Designing a nanobody against a Streptomyces Rieske domain-containing protein

The site on this Rieske domain-containing protein from Streptomyces poses a mixed chemical problem. Its strands present aromatic side chains, which offer broad nonpolar surfaces but also carry hydrogen-bonding groups, while the surrounding loops bear both positive and negative charges. A binder has to cover the rings while accommodating the polar groups around them. All structures and binding outcomes described here are computed, and none has been measured.

Target sequence: MTHPVDSAVAPSAQVPSVTLKLDDIPERTPHPVTIGRRALLLFRYGDWVYATAARCTHQGVELADGELSGSLLRCPWHGVKFDIRTGARVNQPNCRDLRTFRTEVEDDQVTVYDQAISAPKGATS

Starting nanobody: QVQLQESGGGSVQAGGSLTLSCAASGYTSGLTFSGWFRQAPGKENEGVAAIDDILGRTTYADSVKGRFTISRDNAKDTVYLRMNSLKPEDTAIYYCASAWLPTDKPEGYKYWGQGTQVTVSS

Predicted starting complex, target first:
């Protein structure tokens, strides 16, 4: 059971991504996007864009119709809340945090990468 | 609440450098967006630089690009503005500000420091 793990992984330049116009992303409103088969949500605050997984970690419910208040996205079914900046689940123990993803903004373009960012875990673990 | 304290202001000749510091104290958990503003006499408050620690992104006013650098030391809850190649038109009171959410507007920042004077003589 002790197979060594080779760590020679290709650089992140091969990470799938999608690029869109910043102006096509509405302010403070969940905005669906896909990279290949991965569904993500974008959240725009001026020239800054956060990206999360599109589905709640509890039951796989679509989060696009959730209510966003500040940085807190409330799942429409069971009221689970996530901080979309970090993915941290705020109000339900024993559920996993929401994954967040790297974005870059340059000029009027936003690039979203299928690359999870290292965010601090919420208080839920 | 959060208190912000600027330091590092002063007088310098044109072409010189200064580094401003903004130390945050109080409940700073999750306070990851910071900016610097300046106000010259008779002028409106102008955004100078902003940093979002979660995204790792910085932005600058066109008038300071290439000369000013914003950075953050999270271990010390301190934001810096390194100002190089200073010009007389950079003379102003500089304010640091912080928010939980990114914003392009002064109204979106929740906490403000008291300001520190920077004077650049020709």
């Amino acid at each position: 059971m002790t197979h060594p793990v080779d760590s020679a992984v290709a650089p992140s330049a091969q990470v799938p991504s999608v690029t869109l116009k910043l102006d096509d992303i509405p302010e403070r409103t969940p905005h669906p996007v896909t990279i290949g088969r991965r569904a993500l949500l974008l959240f725009r605050y001026g020239d800054w864009v956060y990206a999360t997984a599109a589905r709640c970690t509890h039951q796989g419910v679509e989060l696009a119709d959730g209510e966003l208040s500040g940085s807190l996205l409330r799942c429409p079914w069971h009221g689970v809340k996530f901080d979309i900046r970090t993915g941290a689940r705020v109000n339900q123990p024993n559920c996993r945090d929401l994954r967040t993803f790297r974005t870059e903004v340059e000029d009027d373009q936003v690039t979203v990468y299928d690359q999870a960012i290292s965010a601090p875990k919420g208080a839920t673990s | 609440q959060v208190q912000l304290q600027e330091s590092g202001g002063g007088s310098v000749q044109a072409g010189g450098s200064l580094t401003l510091s903004c130390a945050a104290s109080g409940y700073t958990s999750g306070l990851t967006f910071s900016g610097w503003f300046r106000q010259a006499p008779g002028k409106e408050n102008e955004g100078v630089a902003a940093i979002d620690d979660i995204l790792g992104r910085t932005t600058y006013a066109d008038s300071v690009k290439g000369r000013f650098t914003i950075s953050r030391d999270n271990a010390k809850d301190t934001v810096y503005l390194r100002m190089n190649s200073l010009k007389p038109e950079d003379t102003a009171i500089y304010y640091c500000a912080s928010a939980w959410l990114p914003t392009d507007k002064p109204e979106g920042y929740k906490y403000w420091g008291q300001g520190t004077q920077v004077t650049v003589s020709s």

Residues are numbered sequentially along each chain, not by an antibody numbering scheme. In the starting model, all three of the binder's complementarity-determining loops (CDR1, CDR2 and CDR3) converge on the target's Trp48, Tyr50 and Arg85. Each variant makes one mutation in the binder and is compared with the working design, the best found up to that point.

1. Ser29 to Arg, in CDR1: a better binder, by prediction. Serine has no steady contact with the target, whereas arginine lies against Thr124 and Ser125 at the target's C-terminus. The longer side chain probably helps by reaching a tail that serine cannot. Arg29 enters the working design.

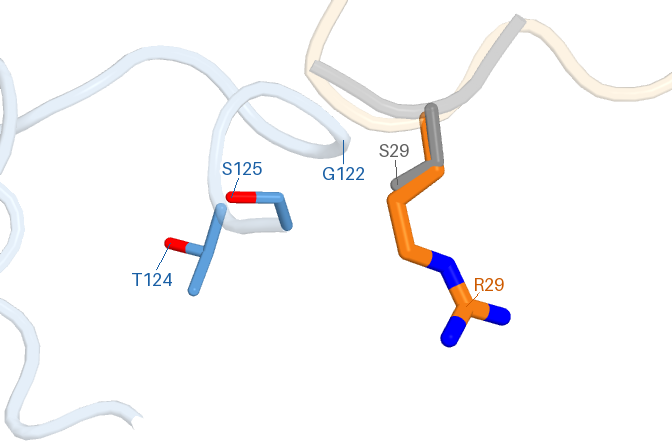
Ser29 to Arg beside target Gly122, Thr124 and Ser125, with the old side chain in gray, the new one in orange and target residues in blue. Here and below, any dashes link polar atoms that lie close in one sampled model; the discussion ignores those that don't recur across predictions.

2. Leu55 to Ile, in CDR2, is a predicted loss for binding. Leucine rests on the target's Trp48, Val49 and Tyr50, but isoleucine keeps only Tyr50, and the pose shifts. Binder Asp52 gains a salt bridge to target Arg85, while binder Gly30 loses its hydrogen bonds to target Arg85 and Gly122. Branching closer to the backbone seems to fit this strand less well, so Leu55 stays.

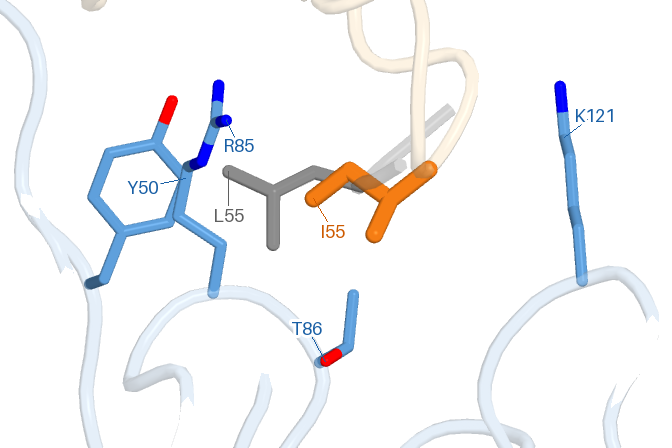
Leu55 to Ile near target Tyr50 and Arg85, with the old binder laid onto the new pose.

3. After Leu55 to Phe, the binder is expected to show a large loss in affinity relative to the working design. No reliable pose emerges to replace leucine's contacts with the target strand. Since isoleucine and phenylalanine are both hydrophobic, the position appears to select for shape as well.

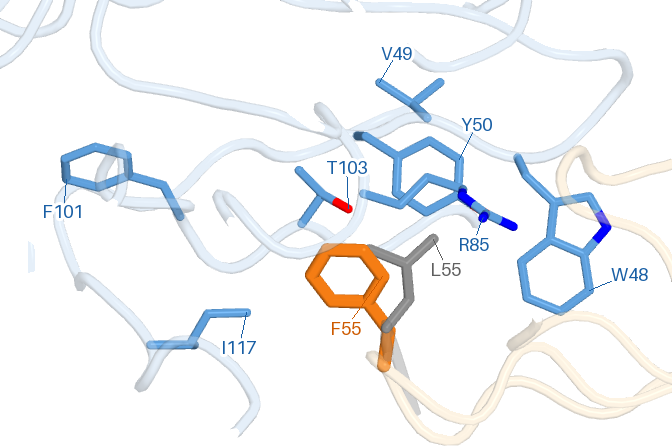
Leu55 to Phe with target Trp48, Val49, Tyr50 and Arg85.

4. Trp100 to Asp, in CDR3, is computed to be favorable for binding. Both residues hydrogen-bond to target Arg85 through their backbone. Elsewhere, binder Asp104 no longer sits close to the like-charged target Asp47, and binder Leu55 leaves target Val49. Relief of that repulsion may help, as may a negative charge near Arg85, although no salt bridge appears. Asp100 is carried forward.

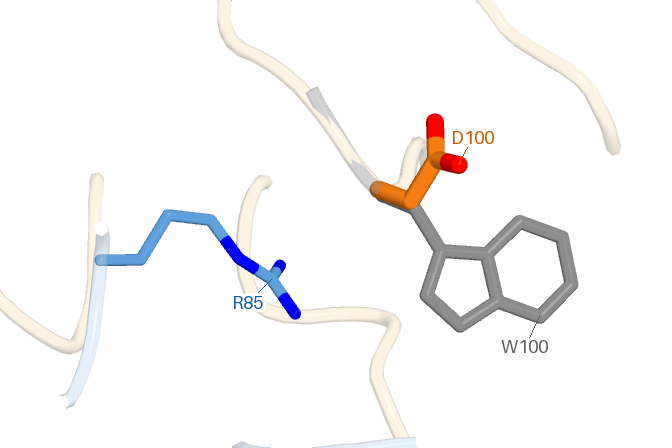
Trp100 to Asp beside target Arg85.

5. Gly30 to Ser, in CDR1, yields a much looser binder in the prediction. Glycine's backbone hydrogen-bonds to target Arg85 and to the main chain of target Gly122 and Ala123. With serine, the complex cannot be modelled with confidence. So close an approach between backbones may leave no room for a side chain.

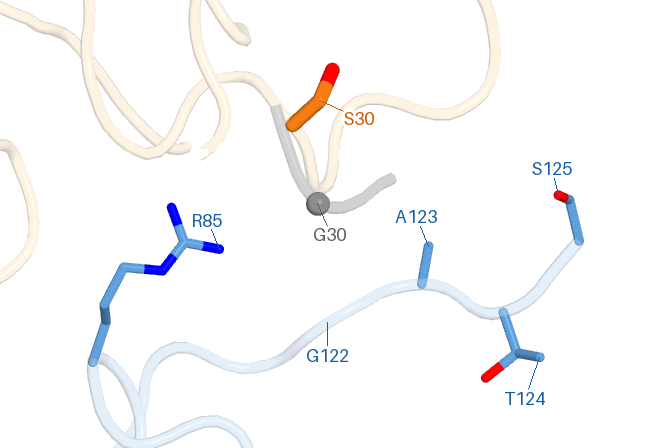
Gly30 to Ser with target Arg85, Gly122 and Ala123.

6. Ile54 to Leu, in CDR2: a far worse predicted binder. Isoleucine lies against the target's Tyr50 and Arg85, while leucine touches target Thr86 instead, in a shifted pose. Binder Gly30 loses its bond to Arg85, and the binder's Asp104 again approaches the target's Asp47. The two isomers have the same size, so the branching of isoleucine is probably what suits this spot.

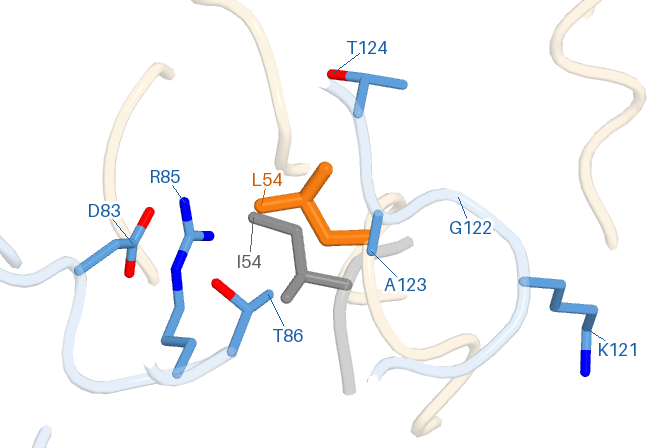
Ile54 to Leu near target Arg85 and Thr86, with the old binder laid onto the new pose.

7. Gly30 to Thr is a large predicted loss for binding. As with serine, there is no dependable pose in which to look for glycine's backbone bonds. Together, these variants suggest that the loop needs either the small size of glycine or the backbone angles it allows.

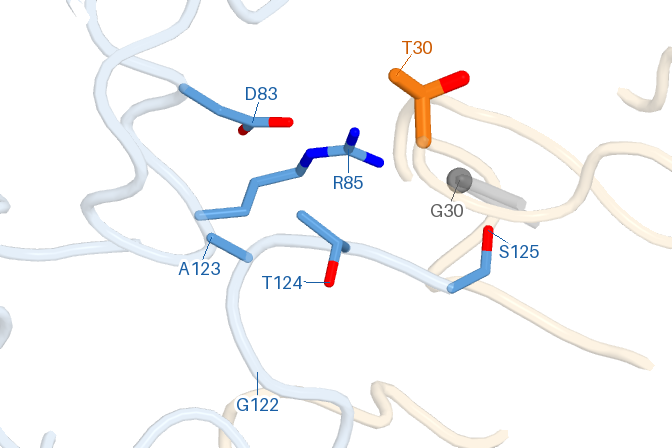
Gly30 to Thr with target Arg85, Gly122 and Ala123.

8. After Phe33 to Tyr, in CDR1, modelled affinity falls far below that of the working design. Phenylalanine sits against target Trp48, and the tyrosine variant finds no convincing placement. The only addition is a hydroxyl, which may be hard to accommodate at this ring-to-ring contact.

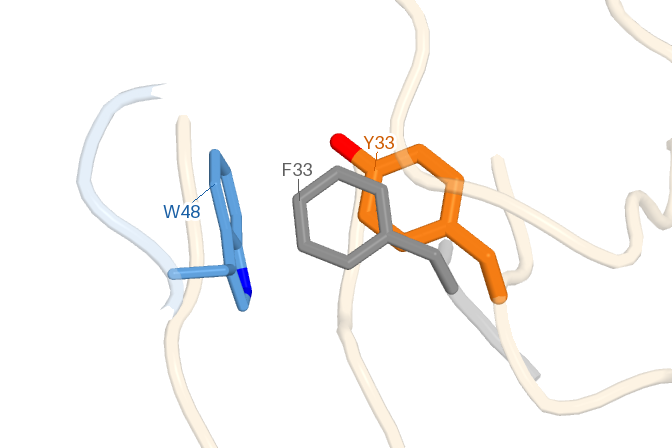
Phe33 to Tyr beside target Trp48.

9. Asp52 to Asn, in CDR2, has a favorable predicted effect on binding. Both side chains touch target Trp48 and hydrogen-bond to target Tyr50, and aspartate also presses against Tyr50. The contacts alone do not explain the gain. A reasonable inference is that a neutral amide costs less to bury among aromatic rings than a carboxylate does. Asn52 joins the working design.

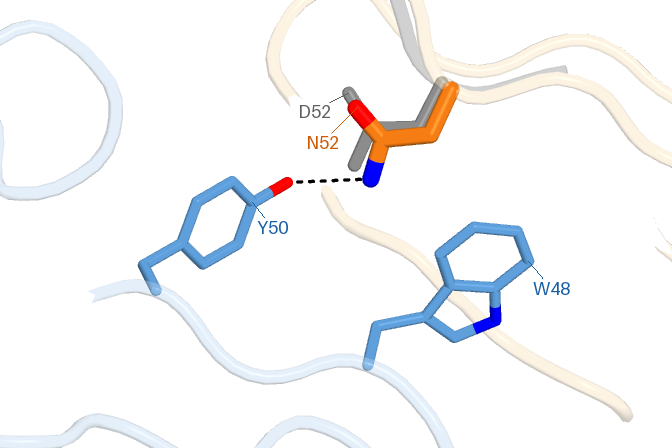
Asp52 to Asn with target Trp48 and Tyr50.

10. Phe33 to Ile is expected to yield a much looser binder of the target. Phenylalanine's contact with target Trp48 gives way to a model with no trustworthy pose. Isoleucine is nonpolar too, but it presumably cannot match the reach and flat face of the ring.

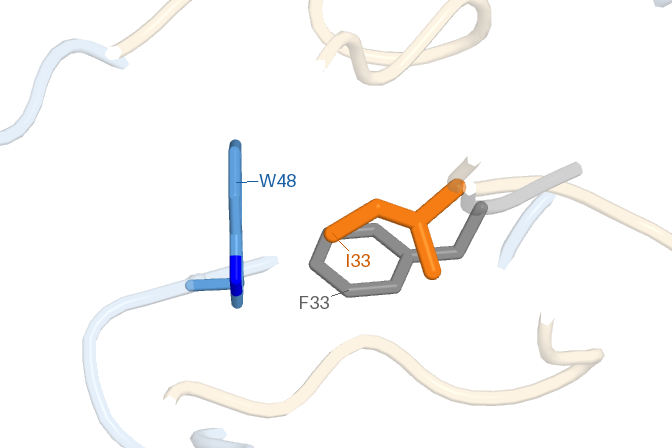
Phe33 to Ile beside target Trp48.

11. Arg29 to Asp: a far worse binder, as computed. In the working design, arginine only grazes the target's Gly122, Thr124 and Ser125, yet aspartate leaves the binder without a settled pose. Such light contacts hardly account for so large an effect. Repulsion from the carboxylate that ends the target chain is one possibility.

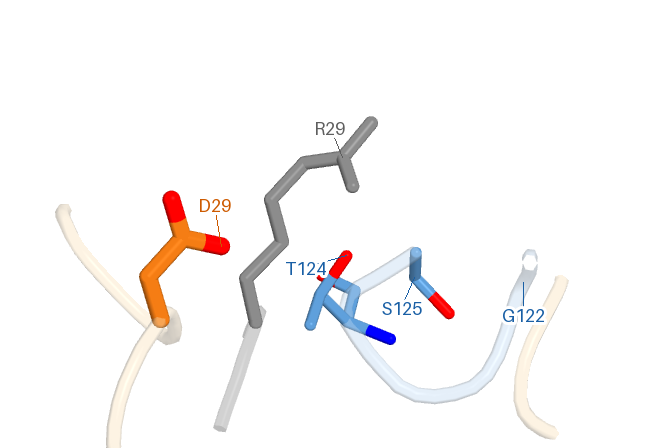
Arg29 to Asp near target Gly122, Thr124 and Ser125.

12. Arg57 to Val, in CDR2, is a large loss for modelled binding. Arginine hydrogen-bonds to the backbone of target Asp47 and lies along target Trp48 and Val105. The valine variant cannot be placed reliably, probably because its short side chain offers neither the reach nor a hydrogen-bond donor.

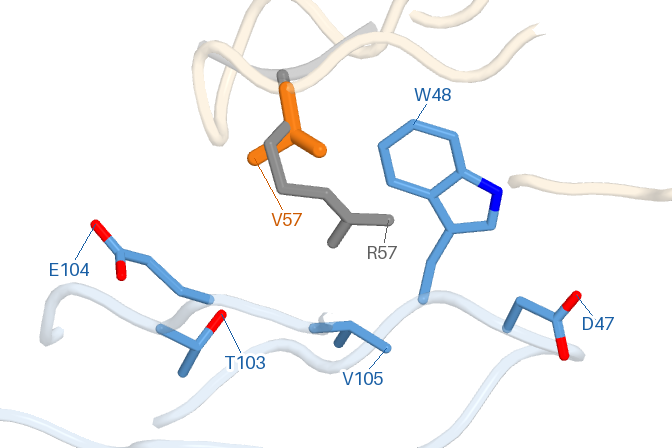
Arg57 to Val with target Asp47, Trp48 and Val105.

13. After Thr103 to Pro, in CDR3, the binder shows a predicted gain in affinity over the working design. Threonine has no lasting target contact, and proline only brushes target Arg28, but the neighbors change. Binder Pro102 gains a backbone hydrogen bond to Arg28, and binder Leu101 now reaches target Tyr50 and Arg85, although binder Arg57 leaves target Val105. Proline restricts the backbone and may hold CDR3 in a shape that fits the site. Pro103 is kept.

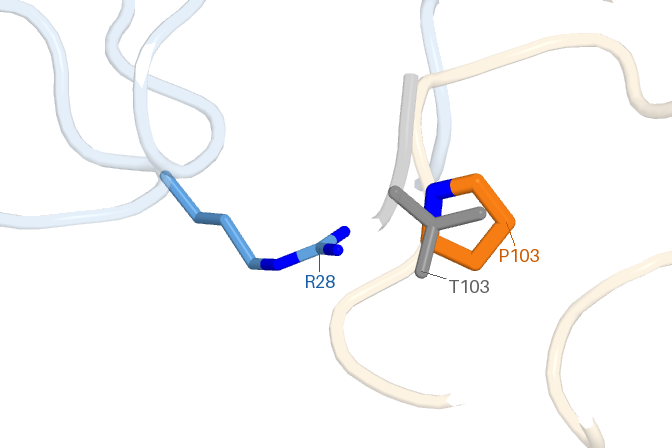
Thr103 to Pro beside target Arg28.

14. Asn52 to Asp, which reverses an earlier mutation, is predicted to be strongly unfavorable. Aspartate keeps the contact with target Trp48 and the hydrogen bond to target Tyr50, and binder Arg57 regains some contacts. In CDR3, however, Leu101 leaves target Tyr50, while Pro102 loses its hydrogen bond and Asp104 its salt bridge to target Arg28. The charge appears to unsettle the neighboring loop, and Asn52 stays.

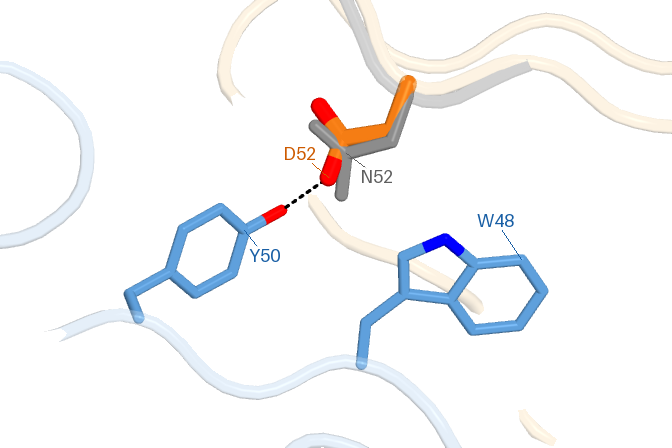
Asn52 to Asp with target Trp48 and Tyr50.

15. Pro102 to Arg, in CDR3, yields a much looser binder by prediction. Proline nestles against the target's Tyr45, Trp48 and Tyr50 while its backbone bonds to target Arg28. Arginine gives no credible pose. A long, charged side chain probably fits poorly where a compact ring sat, especially with a like charge nearby.

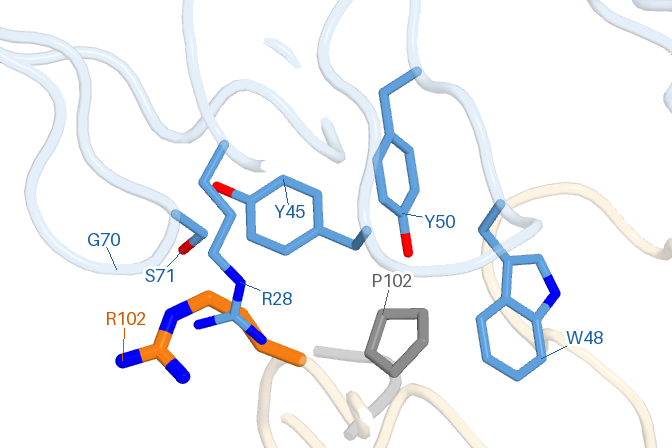
Pro102 to Arg among target Arg28, Tyr45, Trp48 and Tyr50.

16. Asp100 to Leu: a far worse binder in the model. Aspartate's bond to target Arg85 uses the backbone, which leucine also has, yet no well-defined complex results. The contacts do not explain this. With tryptophan and leucine both faring worse than aspartate, a small acidic residue seems to suit either the loop or its position near Arg85.

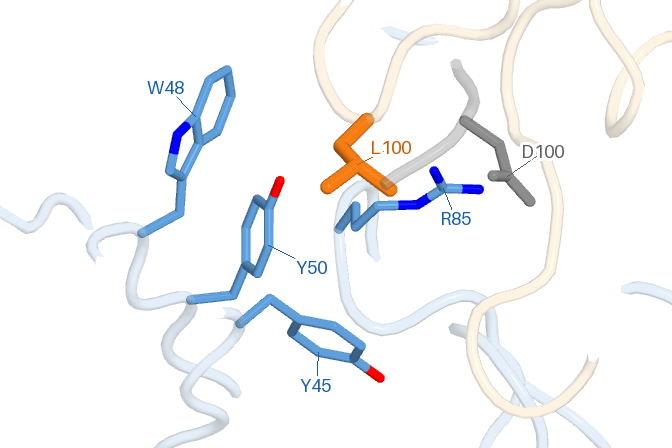
Asp100 to Leu near target Tyr45, Trp48, Tyr50 and Arg85.

17. Phe33 to Tyr, now tried with Asn52 and Pro103 in place, is a predicted loss for binding. The loss is smaller than before, and this time there is a pose: tyrosine keeps the contact with target Trp48 and adds a hydrogen bond to it. That bond may not repay the cost of stripping water from the hydroxyl. Phe33 remains.

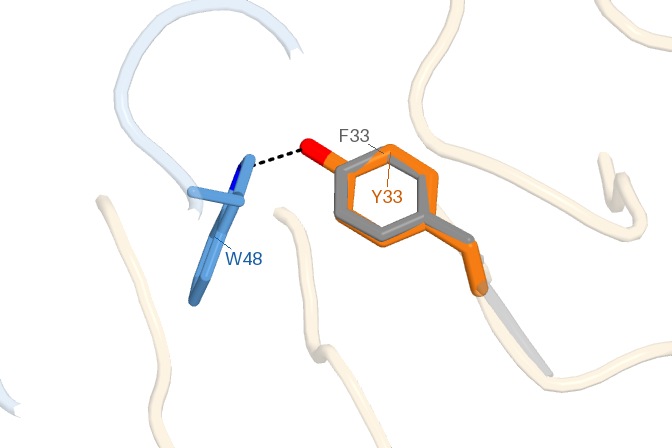
Phe33 to Tyr, in the later working design, beside target Trp48.

The best design overall is variant 13, which carries Ser29 to Arg, Asp52 to Asn, Trp100 to Asp and Thr103 to Pro. It is predicted to bind far better than the starting nanobody, and its interface is modelled with confidence.

Final nanobody: QVQLQESGGGSVQAGGSLTLSCAASGYTRGLTFSGWFRQAPGKENEGVAAINDILGRTTYADSVKGRFTISRDNAKDTVYLRMNSLKPEDTAIYYCASADLPPDKPEGYKYWGQGTQVTVSS

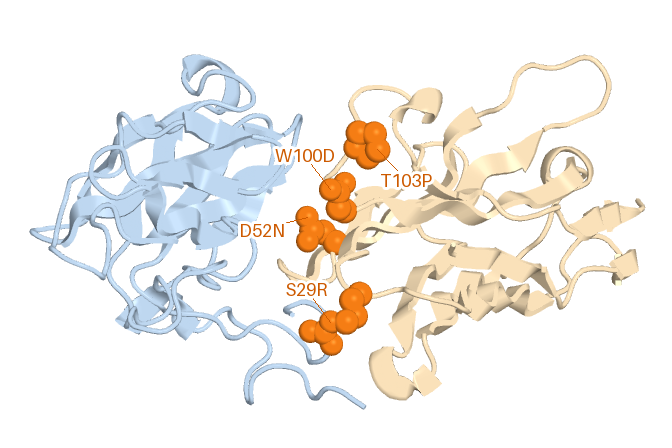
The final complex, with the target in pale blue, the binder in pale orange and the side chains that differ from the start as orange spheres.

For this target, the predictions favor closely fitted, mostly nonpolar cover for the aromatic patch of Tyr45, Trp48 and Tyr50. The binder supplies it with Phe33, Ile54, Leu55, Leu101 and Pro102, along with a neutral hydrogen-bonding residue, Asn52, and the long side chain of Arg57 on target Trp48. Around the patch, target Arg85 takes hydrogen bonds from binder Thr32 and from the backbones of binder Gly30 and Asp100, with a small acidic side chain preferred at position 100. The target's C-terminal tail is best met by glycine at binder position 30 and arginine at 29. Proline at 103 appears to shape CDR3 so that the binder's Pro102 and Asp104 engage target Arg28.

The predictions argue against a side chain at binder position 30, a negative charge at 29 or 52, a bulky hydrophobic residue at 100, a short one at 57 and a long charged one at 102. They also disfavor the seemingly conservative swaps tried at 33, 54 and 55, where exact shape appears to matter more than chemical similarity.